# Side-chain replacements in a nanobody modelled against a Desulfobacca DUF2007 protein

The target was a DUF2007 domain-containing protein from Desulfobacca, possibly a single domain of it, with the sequence: MNLDDAIVLETFTNYIAAEMTAGLLESEGVEARVVTDDGGGMYPSLRLTLGVRLMVYREDEARAREILAAMAEVPETDEAS

The starting binder was a nanobody (VHH) of 121 residues: QVQLVESGGGLVQAGGSLRLSCTASGYKGPALYMAWYRQAPGKERELVAAIDIRGYTYYADSVKGRFTISRDNTKNTVSLQMDSLKPEDTAVYYCNAVLFISESGRIEDFWGQGTQVTVSS

Residues are numbered sequentially along each chain, not by an antibody scheme. The site on the target was largely helical, with one stretch presenting Ile16, Ala17, Met20 and Leu24 and another Arg65, Leu68, Ala69, Met71 and Ala72. Beside them lay Glu10 and Phe12 on a strand, and Thr13 and Asn14 in a loop. The nanobody met this surface with its three binding loops, CDR1 to CDR3, and part of its framework.

Every structure and binding verdict here came from computation, not measurement. In each trial a script made replacements in the incumbent, the best binder up to that point, and the variant was compared with it.

## Trial 1

The first trial combined G29S, Y56N, F100W and G105R. In CDR1, Gly29 had grazed target residues 72 to 74, and in CDR2, Tyr56 had rested on target Met20. In CDR3, Phe100 had covered target Leu68 and Ala69, while the Gly105 backbone hydrogen-bonded to target Arg65.

The set was a predicted winner for binding and became the incumbent. Trp100 extended its reach to target Arg65 and Ala72, Ser29 hydrogen-bonded to the Ala72 backbone, and binder Arg54 gained a bond to target Ser27. Arg105 kept the backbone bond, whereas Asn56 only brushed Met20. The broad indole may have covered the helix better, but no single replacement could be credited.

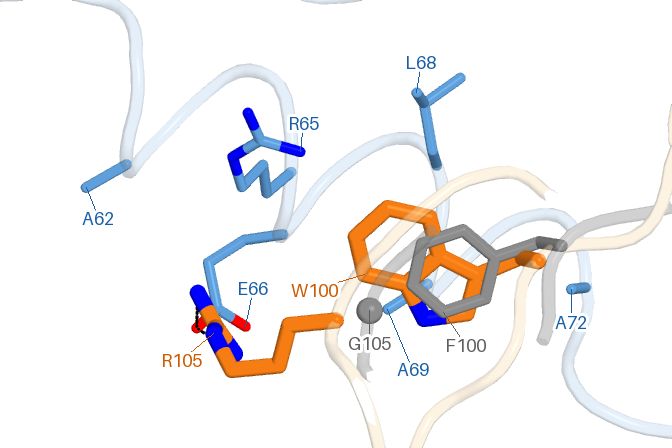
F100W and G105R near target Arg65, Leu68, Ala69 and Ala72, with old side chains in gray, new ones in orange and target residues in blue. In every panel, a dashed line is a polar contact in that particular model; the discussion ignores those that don't recur across predictions.

## Trial 2

P30A in CDR1 accompanied R105M, R106Q and I107P in CDR3. Pro30 had touched target Ala72, Arg105 had bonded to target Arg65, and Arg106 had formed a salt bridge with target Glu10. Ile107 had hydrogen-bonded to Glu10 through its backbone and lain against target Phe12 and Leu68.

The variant was predicted to regress from the incumbent and was discarded. Ala30 gained a backbone bond to Ala72 and Met105 kept the one to Arg65, but both the salt bridge and the hydrogen bond to Glu10 disappeared. Proline has no amide hydrogen to donate, and the loosened hold on the strand plausibly contributed.

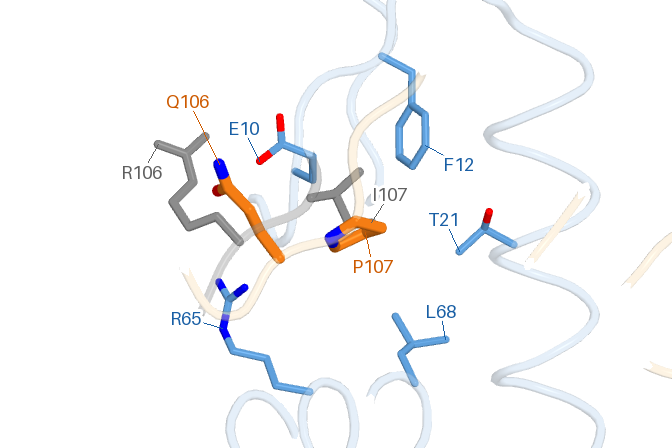
I107P and R106Q beside target Glu10, Phe12, Arg65 and Leu68.

## Trial 3

The replacements were L32M, N56R, Y58I and W100Y. Leu32 in CDR1 had touched target Leu68, Asn56 had skirted target Met20, and Tyr58 in CDR2 had leaned on target Ile16. Trp100 had spanned the target helix from Arg65 to Ala72.

Together they weakened modelled binding and were not kept. Met32 and Arg56 behaved like their predecessors, but Ile58 lost Ile16, Tyr100 no longer reached Arg65, and binder Ala50 left Met20. Thinner coverage of both helices was a likely cause.

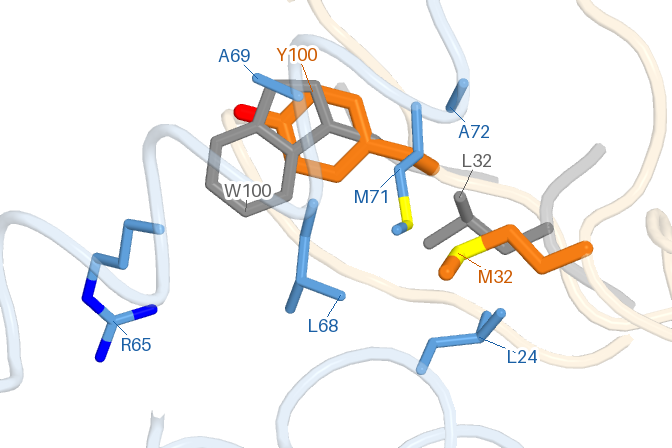
W100Y and L32M near target Arg65, Leu68, Ala69 and Ala72.

## Trial 4

S29G restored the original glycine and was paired with V98L in CDR3. Ser29 had hydrogen-bonded to the backbone of target Ala72, while Val98 made no stable target contact in the incumbent.

The predicted outcome was a large gain of affinity, and the variant became the incumbent. Leu98 reached target Phe12, whereas Gly29 gave up the hydrogen bond. The longer aliphatic chain probably filled space beside the aromatic ring, although glycine might also have relaxed CDR1. The serine's bond was evidently dispensable.

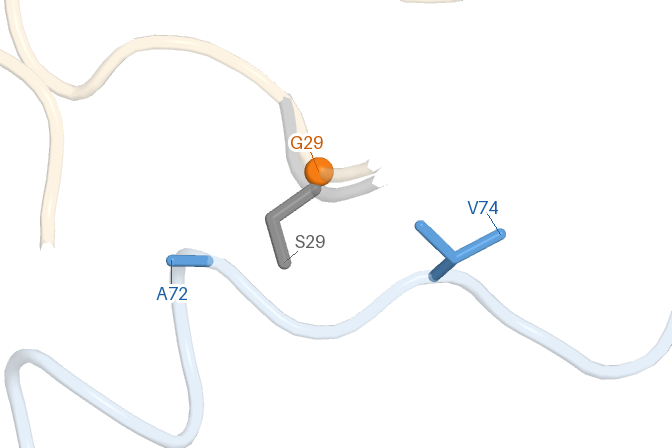
S29G beside target Ala72 and Val74.

## Trial 5

P30I was combined with D109E in CDR3. Pro30 had rested on target Ala72, and Asp109 had only just reached target Thr13.

This pair was a predicted winner and was carried forward. Ile30 formed a backbone-to-backbone hydrogen bond with Ala72 and extended onto target Glu73 and Val74. Glu109, longer by one methylene, hydrogen-bonded to Thr13, and binder Leu32 settled against target Leu68. Either replacement may have helped by extending the interface into a target loop.

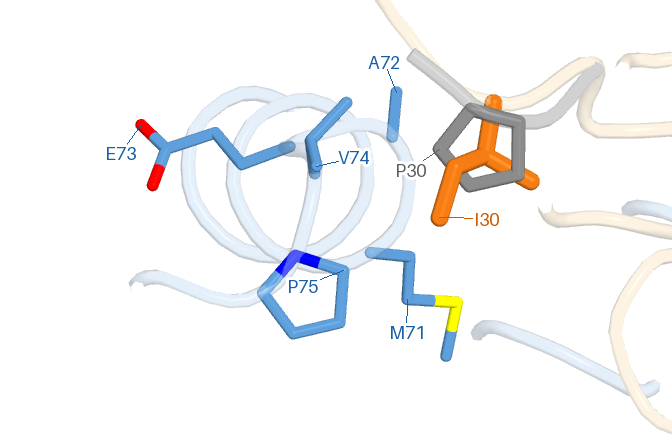
P30I alongside target Ala72, Glu73 and Val74.

## Trial 6

This trial introduced Y33L, N56F, Y58W and R106Q. Tyr33 in CDR1 had covered target Ala17 and Met20, Asn56 had brushed Met20, and Tyr58 had touched target Ile16. Arg106 had paired with target Glu10.

The prediction was a steep regression, so the incumbent stood. The variant could not be placed reliably on the target, leaving no contacts to interpret. Reshaping three side chains around one helix may have spoiled the fit, but this remained conjecture.

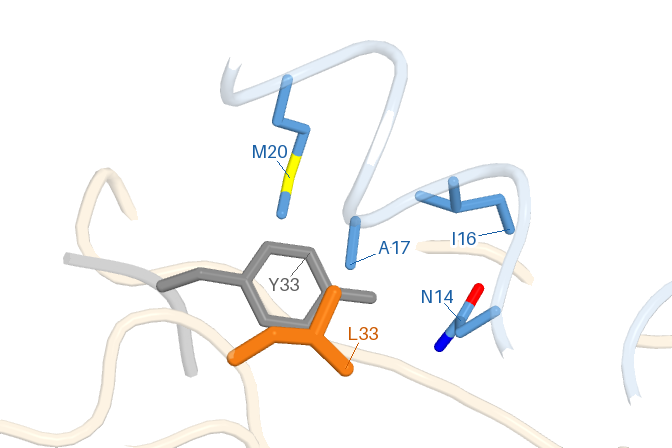
Y33L with target Asn14, Ile16, Ala17 and Met20.

## Trial 7

I30A was made with W100V, S102R and R105P in CDR3. Ile30 had lain along target residues 72 to 74, and Trp100 along the preceding helix. Ser102 had no lasting contact, and Arg105 had bonded to target Arg65.

These replacements greatly weakened computed binding and were dropped. Ala30 retained only its backbone bond, Val100 lost Arg65, and binder Arg106 lost its salt bridge, although Arg102 reached target Glu73. The smaller side chains probably buried less surface. Even Pro105 kept the bond to Arg65, suggesting that it ran through the backbone carbonyl.

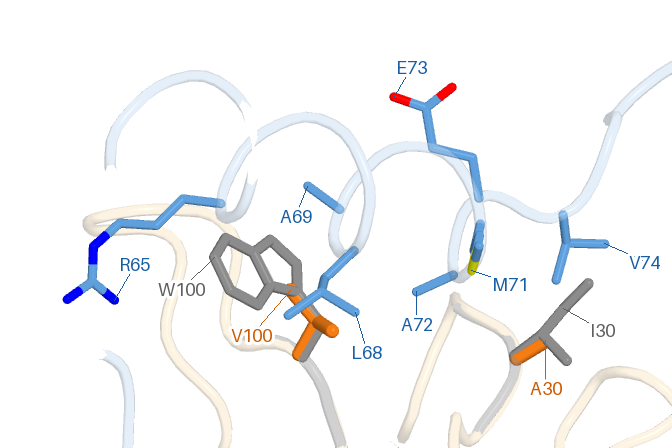
W100V and I30A near target Arg65, Leu68, Ala72 and Val74.

## Trial 8

R105Y and I107P both altered CDR3. The backbones of Arg105 and Ile107 had bonded to target Arg65 and Glu10 respectively, and the isoleucine side chain had touched target Leu68.

A large loss of affinity was predicted, and the pair was rejected. Tyr105 kept its bond and added packing against Arg65, but Pro107 lost both the Glu10 bond and Leu68. As in trial 2, proline was the likelier culprit, although it was not tested alone.

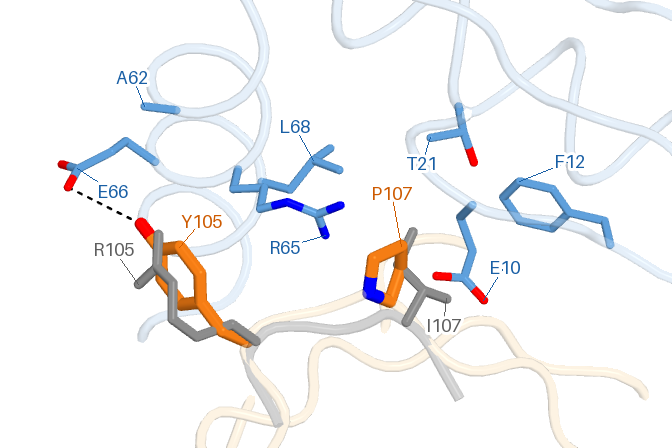
I107P and R105Y near target Glu10, Arg65 and Leu68.

## Trial 9

A50M in CDR2 was paired with R105K. Ala50 had touched target Met20, and Arg105 had made its backbone bond to target Arg65.

The pair was a predicted loser and was set aside. Lys105 preserved the bond, and Met50 spread across target Asn14, Ile16, Ala17 and Met20. However, binder Tyr33 shifted from target Ala17 to bond with Thr21, while binder Leu32 and Ile53 lost target Leu68 and Leu24. The methionine appeared to win its contacts by displacing its neighbours.

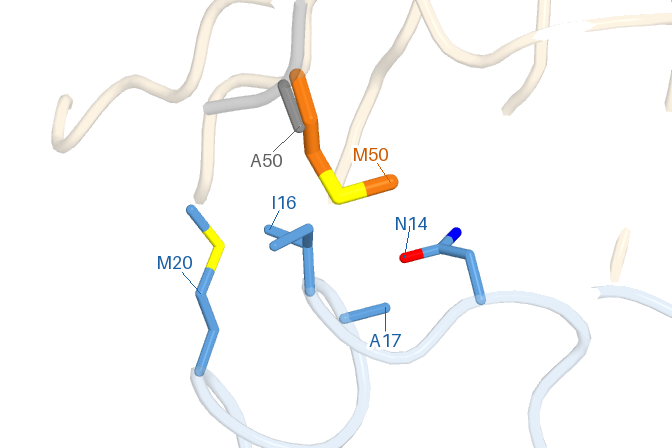
A50M facing target Asn14, Ile16, Ala17 and Met20.

## Trial 10

D52M and R54Y both lay in CDR2. Asp52 had rested against target Met20, while Arg54 had lain on target Leu24 and hydrogen-bonded to Ser27.

The variant was predicted to fall far behind the incumbent, which was retained. No dependable binding arrangement emerged. The two charged residues may have supported the shape of the loop, but there were no contacts from which to judge.

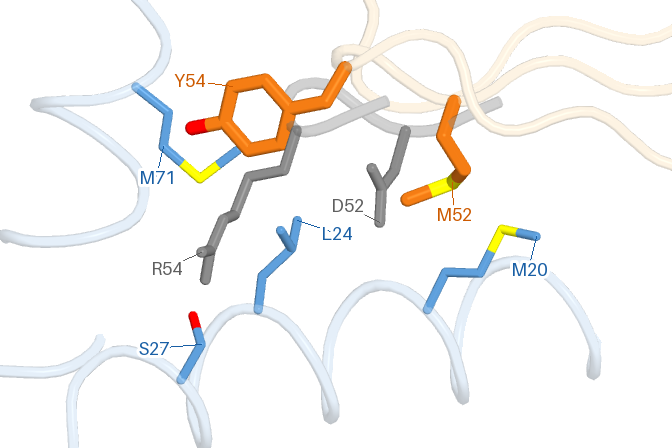
R54Y and D52M with target Met20, Leu24 and Ser27.

## Trial 11

Y33F was joined by I53G, N56K and T57S in CDR2. Tyr33 had covered target Ala17 and Met20, Ile53 had bridged target Leu24 and Met71, and Asn56 and Thr57 had skimmed Met20.

Modelled binding weakened sharply, and the set was discarded. Phe33 added target Asn14 and Ile16, Lys56 settled on Met20, and Ser57 changed little. Gly53, however, lost Leu24 and scarcely reached Met71. Removing this hydrophobic bridge between the helices probably outweighed the additions.

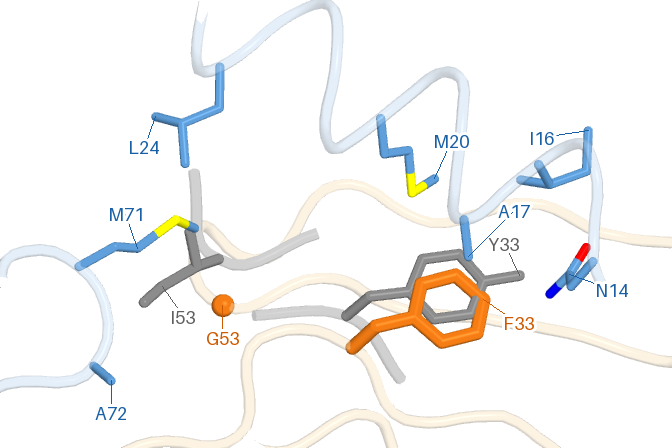
Y33F and I53G near target Ala17, Met20, Leu24 and Met71.

## Trial 12

L32W and Y33V changed adjacent CDR1 residues. Leu32 had touched target Leu68, and Tyr33 target Ala17 and Met20.

The predicted outcome was a loss of affinity, leaving the incumbent in place. Trp32 hydrogen-bonded to target Thr21 and contacted Leu24, Leu68 and Met71. Val33 kept only Met20, and binder Ile53 lost Leu24. The indole may have crowded Ile53 while the valine left Ala17 uncovered.

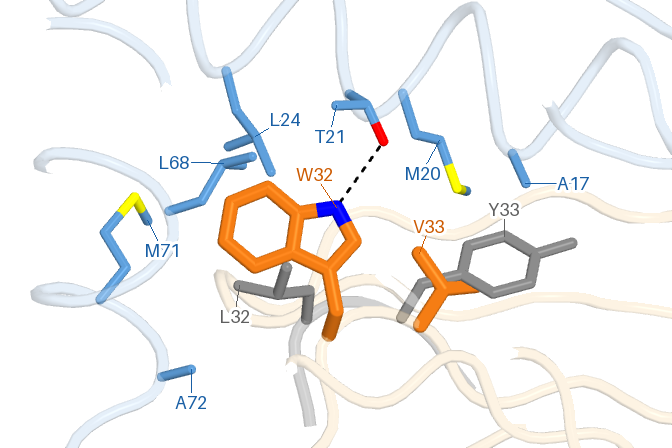
L32W and Y33V among target Ala17, Met20, Thr21, Leu24 and Leu68.

## Trial 13

The replacements were L32V, D52L, R54S and R106K. The original residues had engaged, respectively, target Leu68, Met20, Leu24 with Ser27, and Glu10.

The set was a heavy loser in the prediction and was not adopted. Its placement on the target was too uncertain to analyse. Trial 10 had ended likewise after changes at positions 52 and 54, which cast suspicion on that pair without separating them.

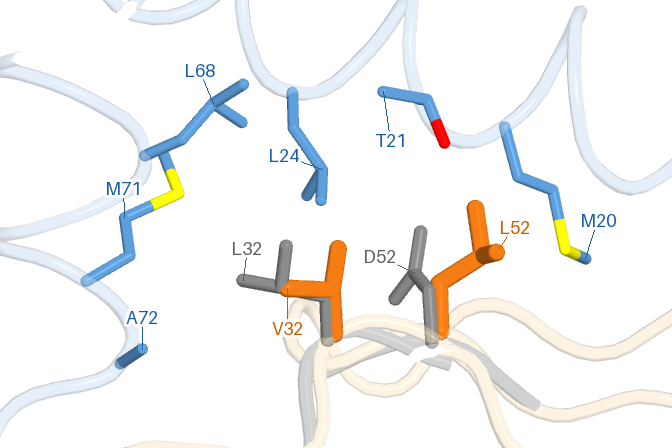
L32V and D52L near target Met20, Leu24 and Leu68, with the variant superposed on the incumbent's pose.

## Trial 14

R106K was combined with I107Y. Arg106 had formed the salt bridge to target Glu10, while Ile107 had bonded to that residue and touched target Leu68.

A large regression was predicted, and the incumbent remained. Lys106 made no stable contact despite retaining the charge, and Tyr107 kept Leu68 but lost Glu10. The bond from binder Arg105 to target Arg65 vanished too, as did Trp100's contact with Leu68. The bulky ring may have pushed CDR3 out of position.

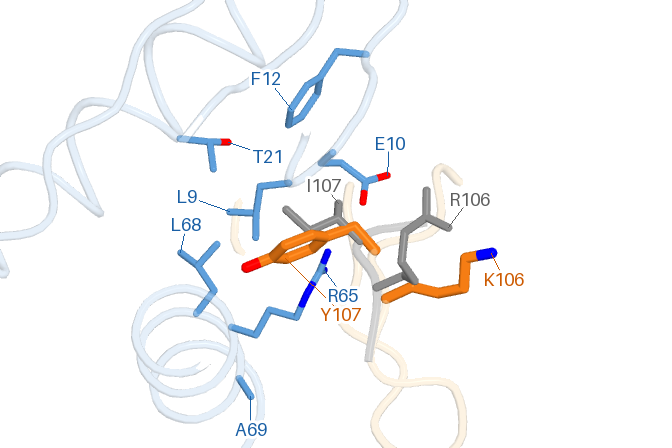
I107Y and R106K beside target Glu10, Phe12, Arg65 and Leu68.

## Trial 15

W100F restored the starting phenylalanine, alongside R106H. Trp100 had spanned target Arg65 to Ala72. Arg106 had paired with target Glu10 while lying near the like charge of Arg65.

Predicted binding was left about as it was, and the incumbent was kept. Phe100 covered only target Leu68 and Ala69, while His106 hydrogen-bonded to both Glu10 and Arg65. Relief of charge repulsion may have offset the smaller ring, or both replacements may have been nearly neutral.

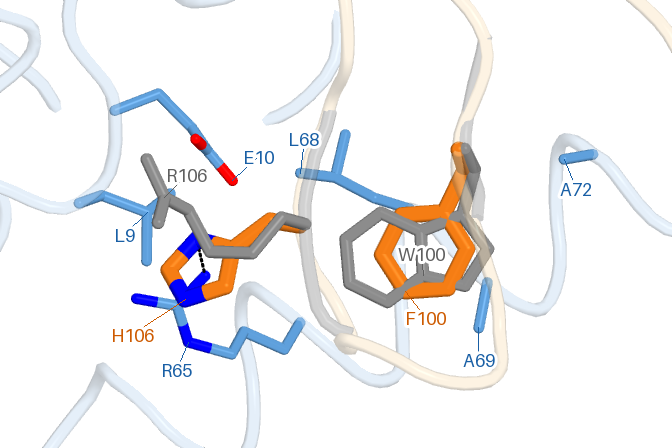
W100F and R106H near target Glu10, Arg65, Leu68 and Ala69.

## Trial 16

I53K was paired with I107P. Ile53 had lain between target Leu24 and Met71, and Ile107 had engaged target Glu10 and Leu68.

The predicted outcome was a large loss of affinity, and neither replacement was kept. Lys53 bonded to the Met71 backbone but left Leu24, and Pro107 again lost the Glu10 bond and Leu68. Both probably cost something, since a charged side chain is poorly suited to a hydrophobic patch.

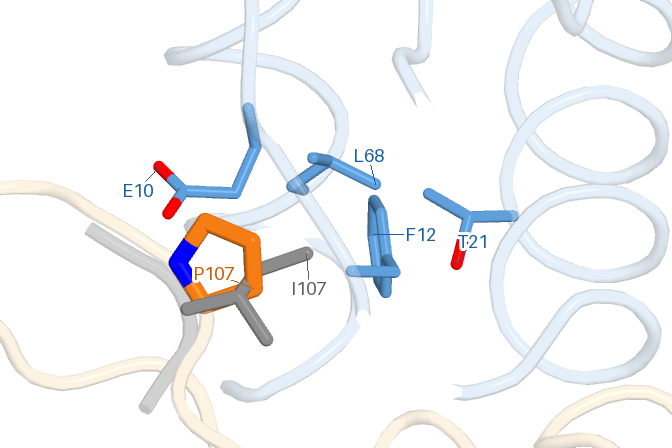
I107P beside target Glu10, Phe12 and Leu68.

## Trial 17

This trial combined L32K, A50V, D52A and R106Y. Leu32 had touched target Leu68, Ala50 and Asp52 had adjoined target Met20, and Arg106 had paired with target Glu10.

The variant was predicted to lose heavily and was rejected. The nanobody took up a different pose, with Val50 on Met20 and Leu24, Ala52 on target Met71, and neither Lys32 nor Tyr106 stably engaged. With the whole binder shifted, the contacts could not single out a cause.

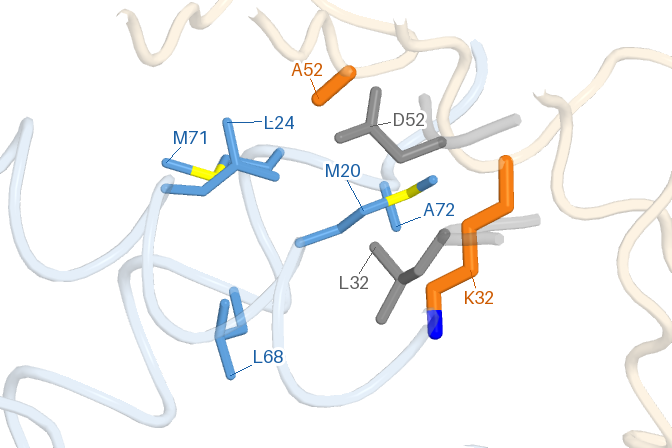
L32K and D52A near target Met20, Leu24, Leu68 and Met71.

## The resulting design

The best design overall came from trial 5 and carried P30I, Y56N, V98L, F100W, G105R and D109E. Its interface was modelled with confidence, and its predicted binding far surpassed that of the starting nanobody.

Its sequence was: QVQLVESGGGLVQAGGSLRLSCTASGYKGIALYMAWYRQAPGKERELVAAIDIRGNTYYADSVKGRFTISRDNTKNTVSLQMDSLKPEDTAVYYCNALLWISESRRIEEFWGQGTQVTVSS

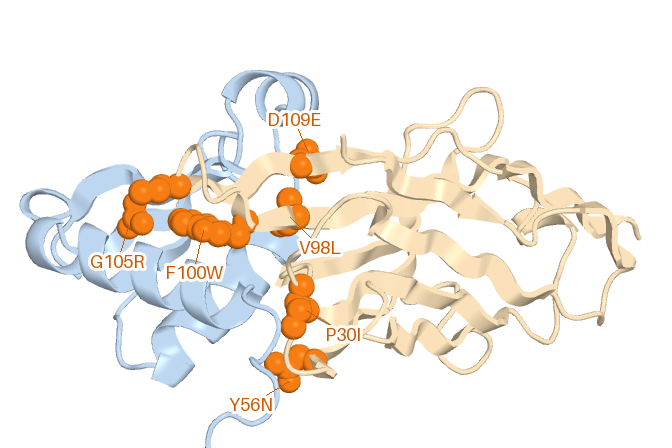
The final complex, with the target in pale blue, the binder in pale orange and side chains that differ from the start as orange spheres.

## What the predictions favored

Because replacements were always tested in groups, preferences at single positions remained inferences. The predictions favored close hydrophobic coverage of the target's helices. Binder Ile53 bridged target Leu24 and Met71, Leu32 met Leu68, Tyr33 and a small Ala50 accommodated Met20, and Leu47 and Tyr58 covered Ile16. An aromatic residue at position 100, tryptophan or, alongside His106, phenylalanine, suited target Leu68 and Ala69. Leu98 against target Phe12, together with Gly29, accompanied the largest gain, and Ile30 usefully appeared to extend coverage to target Val74.

Polar contacts bordered this surface. The favored design bonded binder Tyr37 to target Asn14, Arg54 to Ser27 and Glu109 to Thr13, and held target Glu10 through the Ile107 backbone and Arg106, where histidine also seemed workable. The backbone at position 105 bonded to target Arg65 with many different side chains.

The predictions disfavored variants with proline or tyrosine at 107, glycine or lysine at 53, or added bulk at 32 or 50, as well as those that replaced Tyr33 or Tyr58. Every variant lacking Asp52 lost the pose or changed it. New contacts were generally not favored when they came at the expense of those already in place.